The target is a DUF4180 domain-containing protein, or possibly one domain of it, from an unclassified Chloroflexota bacterium: MNAIKIHTKQGDYLICQPGSGLISTEQDILDVLAFGYGMEQNRLIIHKTELHPDFFNLKTGLLGSIFLKLSNYHVKTAFIIELDKIESERFHELIYEHKRSREIRFFEDLASAEQWLFQD

The starting binder is an antibody Fv: VH: EVQLVESGGGLVQPGGSLRLSCAASGFTFSKYGIHWVRQAPGKGLEWVAATYPYSDYTTYADSVKGRFTISADTSKNTAYLQMNSLRAEDTAVYYCARIDYETGFAMDYWGQGTLVTVSS VL: DIQMTQSPSSLSASVGDRVTITCRASQSILGALAWYQQKPGKAPKLLIYSASNLQSGVPSRFSGSRSGTDFTLTISSLQPEDFATYYCQQYASRGTFGQGTKVEIK

A model of the two together, with the target as the first chain:
């Protein structure tokens, strides 16, 4: 998984590069976080296309593992997803639980995610 | 077909100004980043500046910061490089290039280049 | 800034040869590296993105690989149209180029 530093008028953030391989293990997110540390970045956007399908199956524990690392490393993270493609009611509950999180939220487009990353 | 066409190069005295244009066609201009890259005669490639029409973001190489201004007009599908306080070391062929957002942030299409000569 | 050290600066080869060009990044860029081909008087052309992904329309004799911060462009069997200058570029932050490798006919 590759990450790229994006520069905006509001500041800088990392985005997982589309088509560069999936985040499928804990090590994949740790590699992105280590890169972010070296780039002095604590804001991250991850599009659903860069996530292994196991992320959306809560029984696998992949989401929990990723969230724990993001929280432990204090990296403010926005996930970009398609709500109408998610069939799991438990996943929808998770999305709702994070609507007011200051650390991790879900969005349907890049513009909304960027705007939130630079709040607070 | 994706095309980028540079224009506005020429001979200019040190301290003078030029404005380069990069006319784009064959893609949704507002969704892509446009970069300027220069190549001094017989030398390698040097990144100069970037604009992202969708985010109102610009960035510059240290060698040109404060002297060059990059902009875009999405209604004309055109990016611009305003070059002020030109120096002999700014003599180069100037290329504009597009970033591919779908599979990578590499420069997938380049224009033909326009020559800028800064000479007494 | 991220520096890209490209080697060799030039090489001579014959048609059919296997050619290897390397770049090293001064710090981690993960796989955010591209390779370009430039012929005299022409604009660069994208060959490889994301370290190892072949751009559409590029012959399969071109390949890219990564080991840590070391990156390699390989041409498995050099063709007459492959005599050109090759550049690596990191695009993890602000797009730094290597100095180039000129591939000449032997």
């Amino acid at each position: 998984m590759n990450a790229i530093k994006i520069h905006t008028k509001q500041g800088d953030y990392l985005i997982c590069q589309p088509g560069s391989g999936l985040i499928s293990t804990e090590q994949d997110i740790l590699d992105v976080l280590a890169f972010g540390y070296g780039m002095e970045q604590n804001r991250l956007i991850i599009h659903k296309t860069e996530l292994h399908p196991d992320f959306f199956n809560l029984k696998t524990g992949l989401l929990g593992s990723i969230f724990l690392k993001l929280s432990n490393y204090h990296v403010k993270t926005a996930f970009i997803i398609e709500l109408d493609k998610i069939e799991s009611e438990r996943f929808h509950e998770l999305i709702y639980e994070h609507k007011r999180s200051r650390e991790i939220r879900f969005f349907e487009d890049l513009a909304s995610a960027e705007q939130w990353l630079f709040q607070d | 077909e994706v095309q980028l066409v540079e224009s506005g190069g020429g001979l200019v005295q040190p301290g003078g100004s030029l404005r380069l244009s990069c006319a784009a066609s064959g893609f949704t201009f507002s969704k892509y980043g446009i970069h300027w890259v220069r190549q001094a005669p017989g030398k390698g490639l040097e990144w100069v500046a970037a604009t992202y029409p969708y985010s109102d973001y610009t960035t510059y190489a240290d060698s040109v910061k404060g002297r060059f201004t990059i902009s875009a007009d999405t209604s004309k599908n055109t990016a611009y490089l305003q070059m002020n306080s030109l120096r002999a070391e700014d003599t180069a062929v100037y290329y504009c290039a597009r970033i591919d957002y779908e599979t990578g942030f590499a420069m997938d299409y380049w224009g033909q280049g326009t020559l800028v000569t800064v000479s007494s | 800034d991220i520096q890209m050290t490209q080697s060799p600066s030039s090489l001579s080869a014959s048609v059919g040869d296997r050619v290897t060009i390397t770049c090293r990044a001064s710090q981690s860029i993960l796989g955010a590296l591209a390779w370009y081909q430039q012929k005299p008087g022409k604009a660069p052309k994208l060959l490889i993105y994301s370290a190892s992904n072949l751009q559409s329309g590029v012959p399969s004799r071109f390949s890219g690989s990564r080991s840590g911060t070391d990156f390699t462009l390989t041409i498995s069997s050099l063709q007459p149209e492959d005599f050109a200058t090759y550049y690596c570029q990191q695009y993890a932050s602000r797009g730094t180029f290597g100095q180039g490798t000129k591939v000449e006919i032997k």

The site combines the target's N-terminal strand, around Asn2 to Thr8, with nearby Gln17 and a helix bearing Phe35 and Met39. The light chain meets the beginning of the strand and the helix, while heavy-chain loops lie along the strand from Ile4 onward. Numbering is sequential along each chain, without an antibody scheme, and residues with no chain label belong to the target. Every structure, gain, loss and neutral effect here is a computational estimate, with nothing measured. Each candidate is compared with the reference, the best design so far.

The first candidate combines light-chain p.Ile29Lys, p.Ser93Gly and p.Arg94Asn, and is inferior by the score. The original residues only graze Phe35, Lys5, His7 and Met39, yet the variant has no reliable binding pose. Altered loop shape could be responsible, but no single substitution can be blamed.

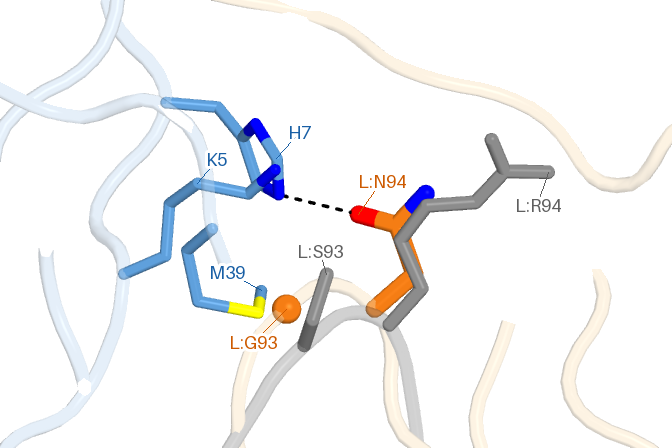
Light-chain p.Ser93Gly and p.Arg94Asn near target Lys5, His7 and Met39, with old side chains in gray, new ones in orange and target residues in blue. In every panel, a dashed line is a polar contact in that particular model; a bond that most other predictions lack is treated as absent in the text.

Heavy-chain p.Phe105Asn is predicted to be damaging. The CDR-H3 phenylalanine rests on Ile4 and Ile6, and with asparagine the complex cannot be placed confidently. A polar amide is probably a poor neighbor for these two aliphatic side chains.

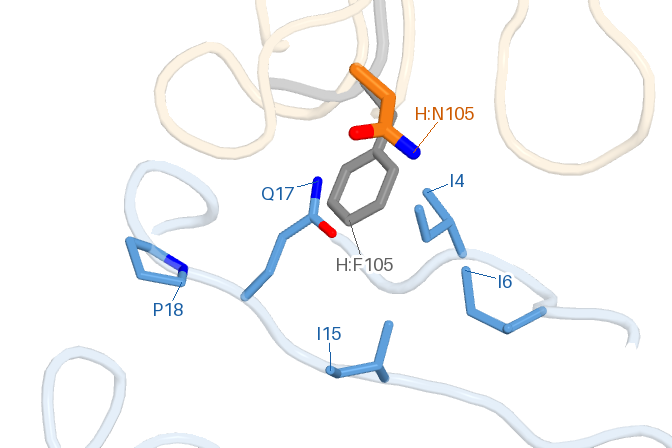
Heavy-chain p.Phe105Asn near target Ile4, Ile6 and Gln17.

Together, heavy-chain p.Gly104Pro and light-chain p.Leu30Glu and p.Tyr91His are predicted to destabilize the complex. In the reference, the glycine brushes Gln17 and Pro18, the leucine packs against Asn2, Ala3 and Phe35, and the tyrosine hydrogen-bonds to Gln17. No dependable pose emerges. Putting a charge against Phe35 looks costly, although proline's backbone restriction or the altered Gln17 contact could also matter.

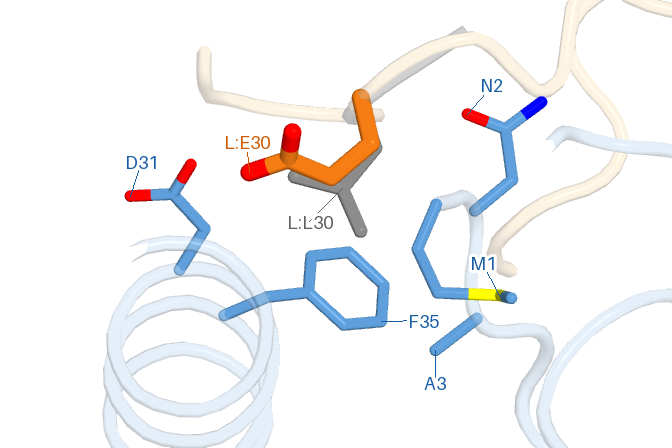
Light-chain p.Leu30Glu, overlaid on the earlier pose, near target Asn2, Ala3, Asp31 and Phe35.

Heavy-chain p.Gly104Met is predicted to be advantageous and becomes the reference. The contacts do not explain this: methionine finds no persistent partner where glycine skimmed Gln17 and Pro18, and neighboring heavy-chain Phe105 loses its packing on Ile6.

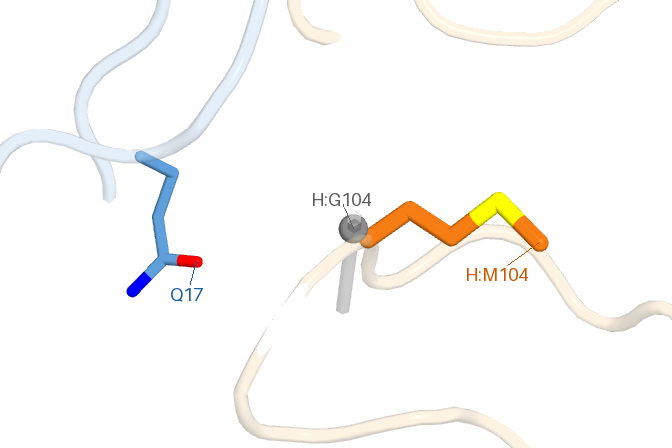
Heavy-chain p.Gly104Met beside target Gln17.

With light-chain p.Ala92Leu, the complex is predicted to be strongly destabilized. This CDR-L3 alanine makes a backbone-to-backbone hydrogen bond with Lys5 while packing against Phe35, so it touches both strand and helix. Leucine yields no credible pose, suggesting that a larger side chain prevents the two backbones from meeting.

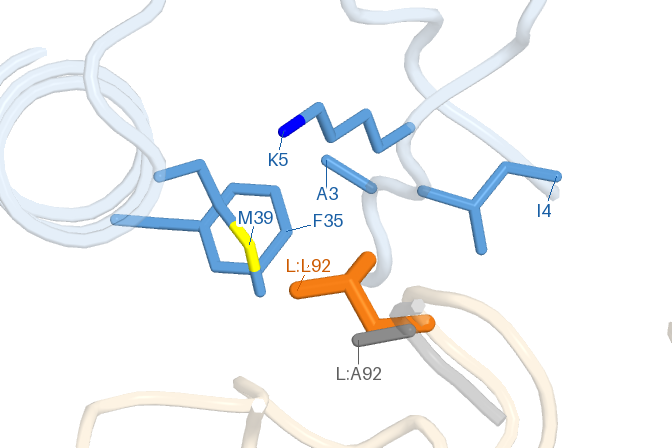
Light-chain p.Ala92Leu, overlaid on the earlier pose, near target Lys5, Phe35 and Met39.

Light-chain p.Gln27Tyr is inferior by the score. The CDR-L1 glutamine hydrogen-bonds to the backbone of Gly38 in the helix, and tyrosine leaves the docking uncertain. Its rigid ring probably cannot put a polar group where the flexible amide reaches.

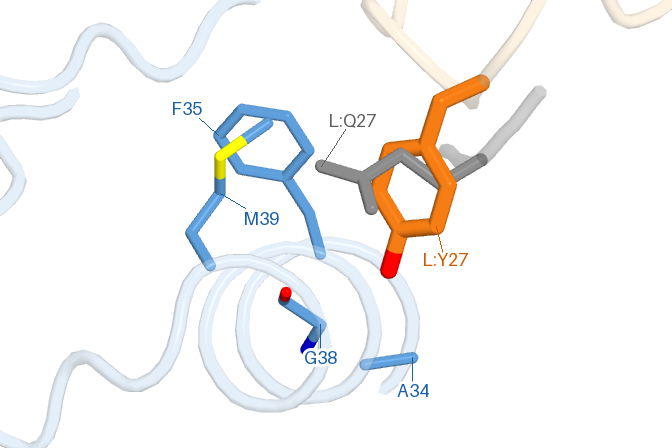
Light-chain p.Gln27Tyr near target Phe35, Gly38 and Met39.

Heavy-chain p.Tyr101Gln is predicted to be tolerated, leaving the reference unchanged. The CDR-H3 ring packs against Ile6, whereas glutamine makes no lasting contact, and heavy-chain Thr59 also comes off His7. Those contacts apparently contribute little in this background.

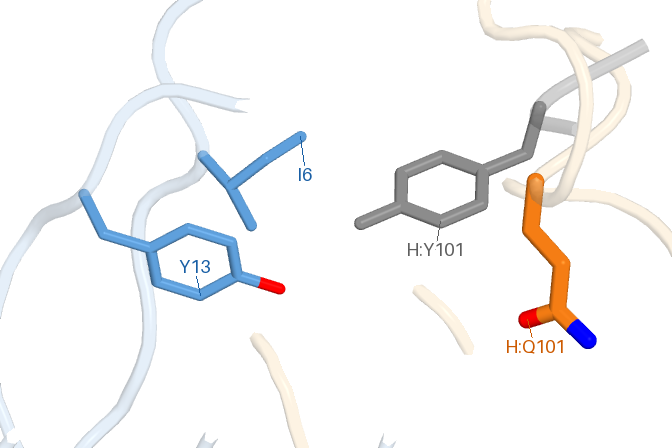
Heavy-chain p.Tyr101Gln near target Ile6 and Tyr13.

Light-chain p.Ser93Asp is predicted to stabilize the complex and is carried forward alongside heavy-chain Met104. Serine only just reaches Lys5 and Met39. Aspartate packs against both, forms a salt bridge with Lys5 and hydrogen-bonds to His7. A short acidic side chain suits this lysine and histidine pair, and the new contacts seem to outweigh the loss of a salt bridge between heavy-chain Asp56 and Lys9.

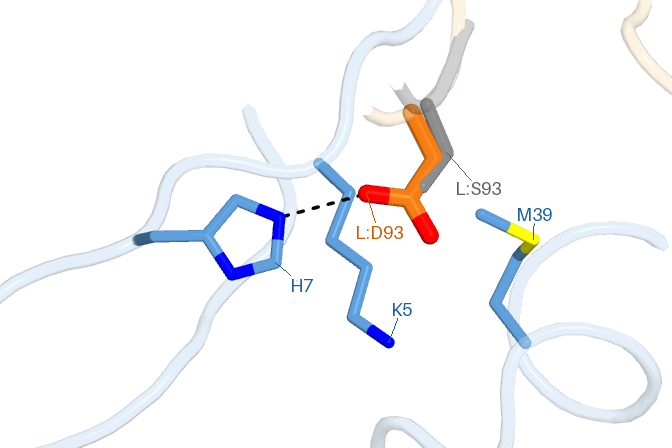
Light-chain p.Ser93Asp with target Lys5, His7 and Met39.

Light-chain p.Ala32Val is level by the score and is not adopted. Alanine's backbone hydrogen bond to Asn2 gives way to valine packing against Asn2 and Ile4. There is apparently room for the branched side chain, and the exchange looks about even.

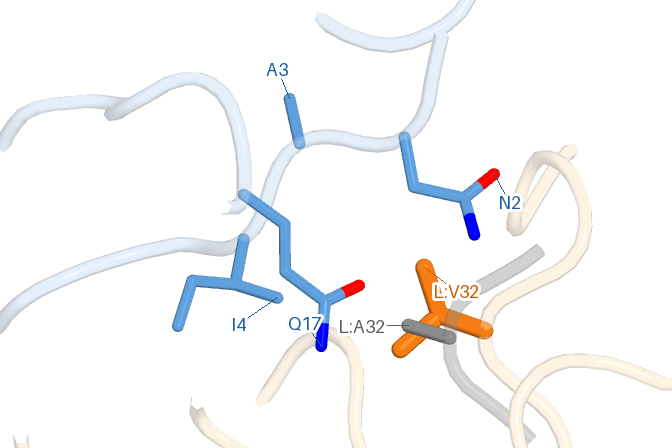
Light-chain p.Ala32Val near target Asn2, Ala3 and Ile4.

For heavy-chain p.Tyr54Gln, the predicted effect is neutral, so the reference stays. The CDR-H2 tyrosine has only a glancing contact with Leu110, and glutamine has no steady one. In this pose there seems to be little to lose.

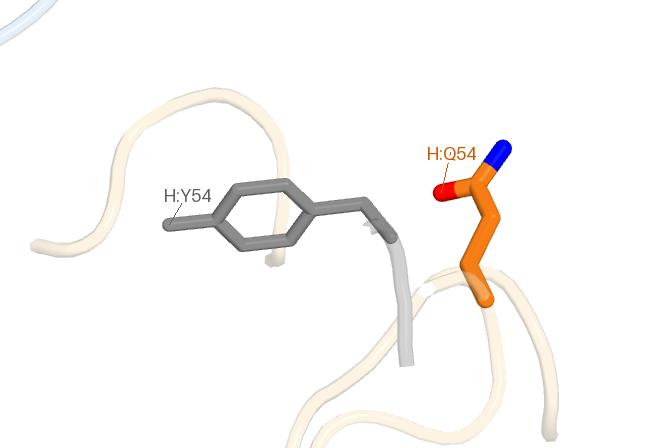
Heavy-chain p.Tyr54Gln, with the old binder overlaid on the new pose and no target residue close enough to draw.

Light-chain p.Leu30Ala is predicted to be severely damaging. The CDR-L1 leucine spans Asn2 and Ala3 on the strand and Asp31 and Phe35 on the helix, and without it no convincing pose remains. A methyl group presumably cannot fill that space. The earlier glutamate-containing candidate is also consistent with a need for nonpolar bulk here.

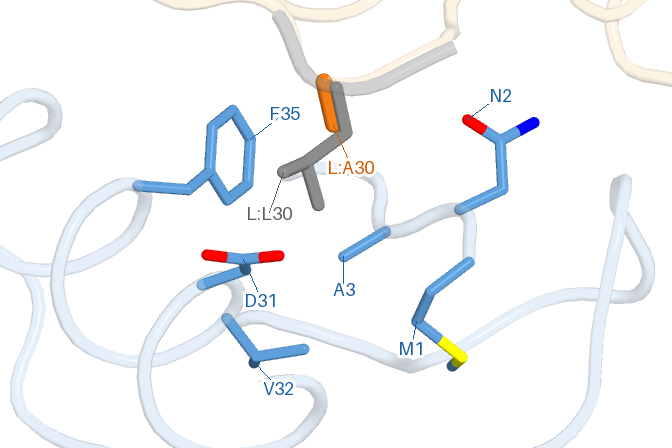
Light-chain p.Leu30Ala, overlaid on the earlier pose, near target Asn2, Ala3, Asp31 and Phe35.

The candidate carrying heavy-chain p.Glu102Trp with light-chain p.Gln27Glu and p.Ala92Tyr is far inferior by the score. The heavy-chain glutamate hardly contacts Pro18, but the two light-chain positions supply the hydrogen bonds to Gly38 and Lys5. The pose becomes unreliable. Crowding at light-chain position 92 would fit the leucine result, and glutamate lacks glutamine's side-chain hydrogen-bond donor, but these effects cannot be separated.

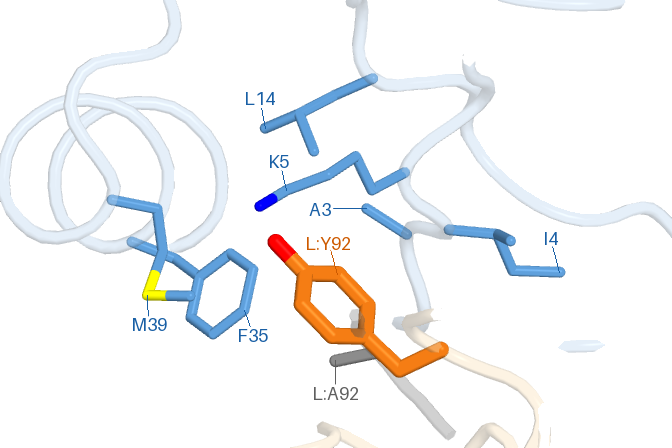
Light-chain p.Ala92Tyr near target Lys5, Leu14, Phe35 and Met39.

On its own, light-chain p.Ala92Trp is predicted to destabilize the complex greatly. No trustworthy pose replaces the one in which alanine pairs with the Lys5 backbone and touches Phe35. An aromatic ring might seem a natural partner for Phe35, but the leucine, tyrosine and tryptophan candidates all point to a lack of room.

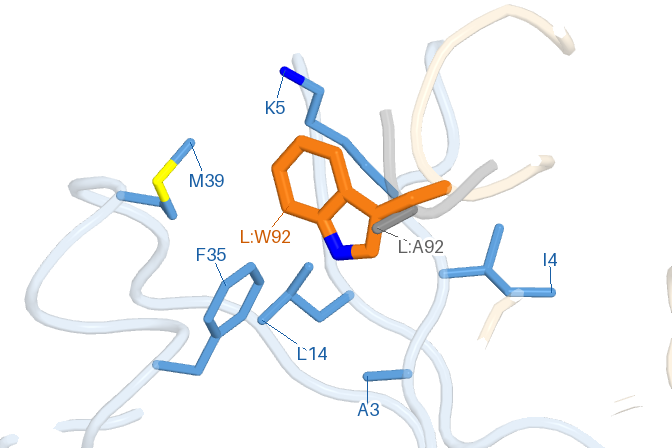
Light-chain p.Ala92Trp near target Lys5, Leu14, Phe35 and Met39.

Combining heavy-chain p.Tyr54His and p.Tyr57Met with light-chain p.Tyr91Phe is predicted to be very damaging. In that order, the three tyrosines graze Leu110, lie against His7 and Thr8, and pack against Ile4. The variant has no well-defined pose, and the old contacts do not reveal which substitution is responsible.

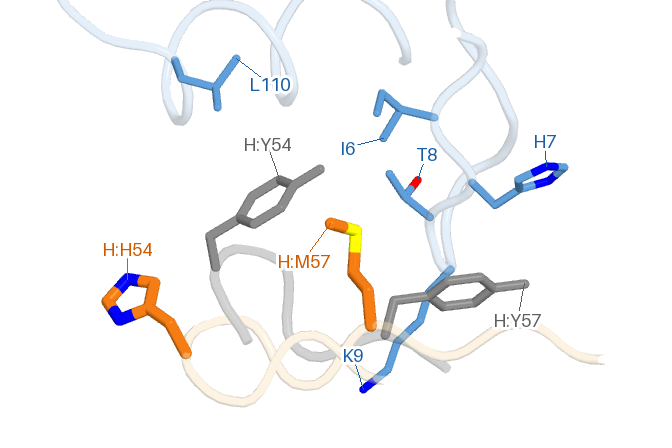
Heavy-chain p.Tyr57Met and p.Tyr54His, overlaid on the earlier pose, near target His7, Thr8 and Leu110.

Light-chain p.Tyr91Asn is predicted to be tolerated, without displacing the reference. Asparagine retains only a trace of the tyrosine's contact with Ile4, and light-chain Gly31 loses its backbone hydrogen bond to Asn2. Meanwhile, heavy-chain Tyr101 gains packing on Ile4, and heavy-chain Phe105 on Asn2 and Ala3. CDR-H3 appears to compensate for the missing ring.

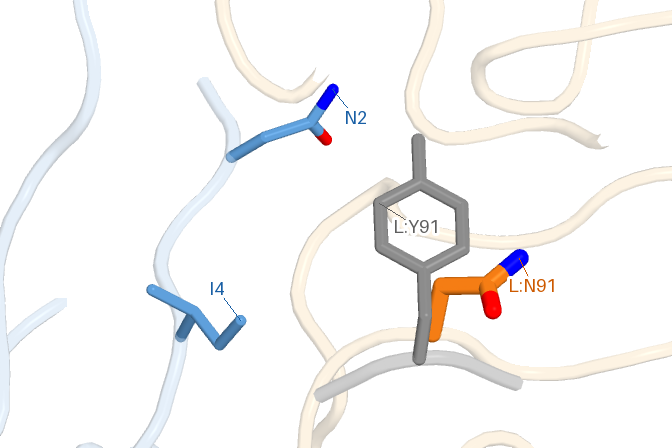
Light-chain p.Tyr91Asn near target Asn2 and Ile4.

Heavy-chain p.Tyr57Ala and p.Phe105Val, together with light-chain p.Ala32Val, are far superior by the score, and all three enter the reference. At heavy-chain position 57, packing on His7 and Thr8 shrinks to a light touch on Ile6 and His7. At heavy-chain position 105, packing on Ile4 and Gln17 disappears, although valine, unlike the earlier asparagine, keeps the position nonpolar. Light-chain position 32 trades its hydrogen bond to Asn2 for packing against that residue.

New packing appears elsewhere: heavy-chain Tyr54 on Ile6, heavy-chain Tyr101 on Ile4 and light-chain Gln27 on Gly38. Removing two large rings may let the Fv settle differently against the strand. The light-chain valine was neutral alone, so the gain probably involves the heavy-chain substitutions, but neither can be credited individually.

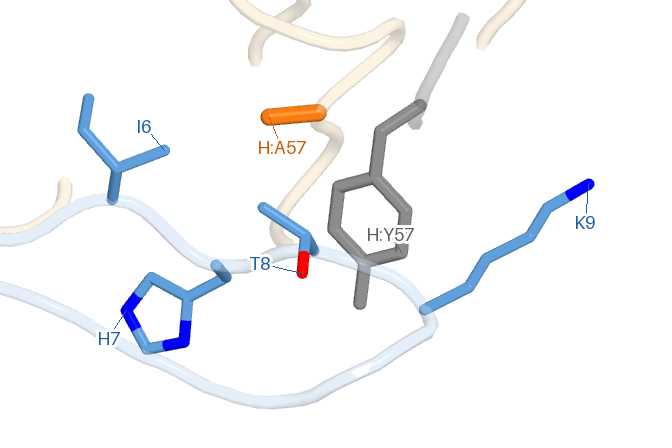
Heavy-chain p.Tyr57Ala near target Ile6, His7 and Thr8.

Light-chain p.Ser28Glu is predicted to be highly damaging. Serine packs against Phe35, and glutamate keeps that contact while adding Ala34, so the contacts alone do not account for the loss. One possibility is that the carboxylate is poorly accommodated on a nonpolar stretch of helix close to acidic Asp31.

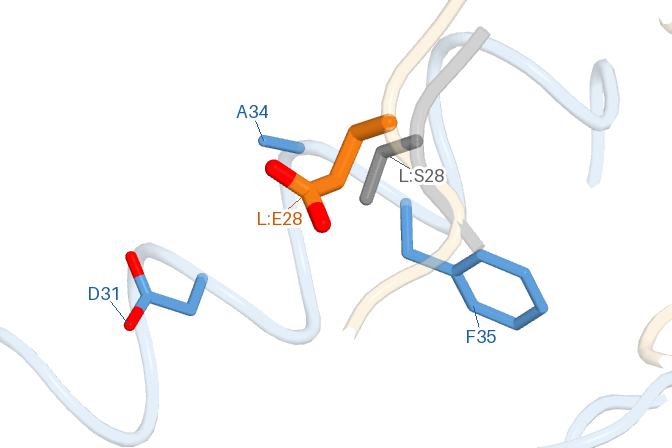
Light-chain p.Ser28Glu near target Asp31, Ala34 and Phe35.

The best design overall carries heavy-chain p.Tyr57Ala, p.Gly104Met and p.Phe105Val with light-chain p.Ala32Val and p.Ser93Asp. It is far superior to the starting Fv by the score, and its interface is predicted with confidence: VH: EVQLVESGGGLVQPGGSLRLSCAASGFTFSKYGIHWVRQAPGKGLEWVAATYPYSDATTYADSVKGRFTISADTSKNTAYLQMNSLRAEDTAVYYCARIDYETMVAMDYWGQGTLVTVSS VL: DIQMTQSPSSLSASVGDRVTITCRASQSILGVLAWYQQKPGKAPKLLIYSASNLQSGVPSRFSGSRSGTDFTLTISSLQPEDFATYYCQQYADRGTFGQGTKVEIK

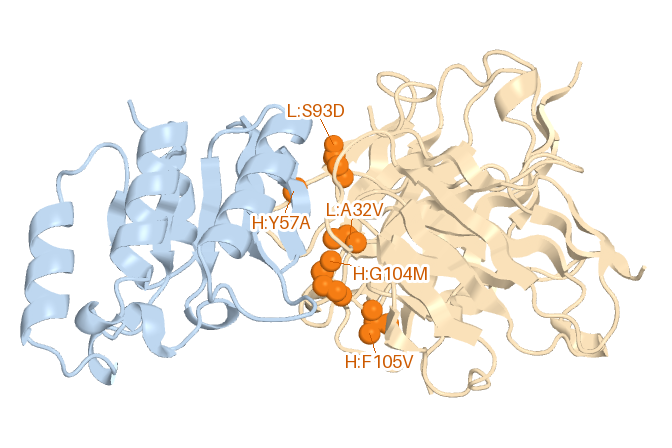
The whole final complex, with the target in pale blue, the binder in pale orange and side chains that differ from the start as orange spheres.

The predictions favor a binder whose light chain fits closely across the target's first strand and the Phe35 helix. Light-chain position 30 needs a leucine-sized nonpolar side chain to span the two, and light-chain position 92 needs a small one, alanine, so that its backbone can pair with Lys5. Glutamine suits light-chain position 27, reaching the Gly38 backbone. Aspartate is preferred at light-chain position 93, where the final model retains its His7 hydrogen bond and its packing on Lys5 and Met39, though not the salt bridge.

The heavy chain appears to allow more rearrangement. In the final model, heavy-chain Tyr52, Tyr54 and Tyr101 cover Ile6 and Ile4, heavy-chain Met104 packs against Gln17, and heavy-chain Tyr54 and Ser55 hydrogen-bond to Gln17 and Glu114, respectively. Smaller nonpolar residues at heavy-chain positions 57 and 105 are favored in the combination tested. The computed results argue against bulk at light-chain position 92, trimming light-chain Leu30 to alanine, tyrosine at light-chain position 27, glutamate at light-chain position 28 and asparagine at heavy-chain position 105.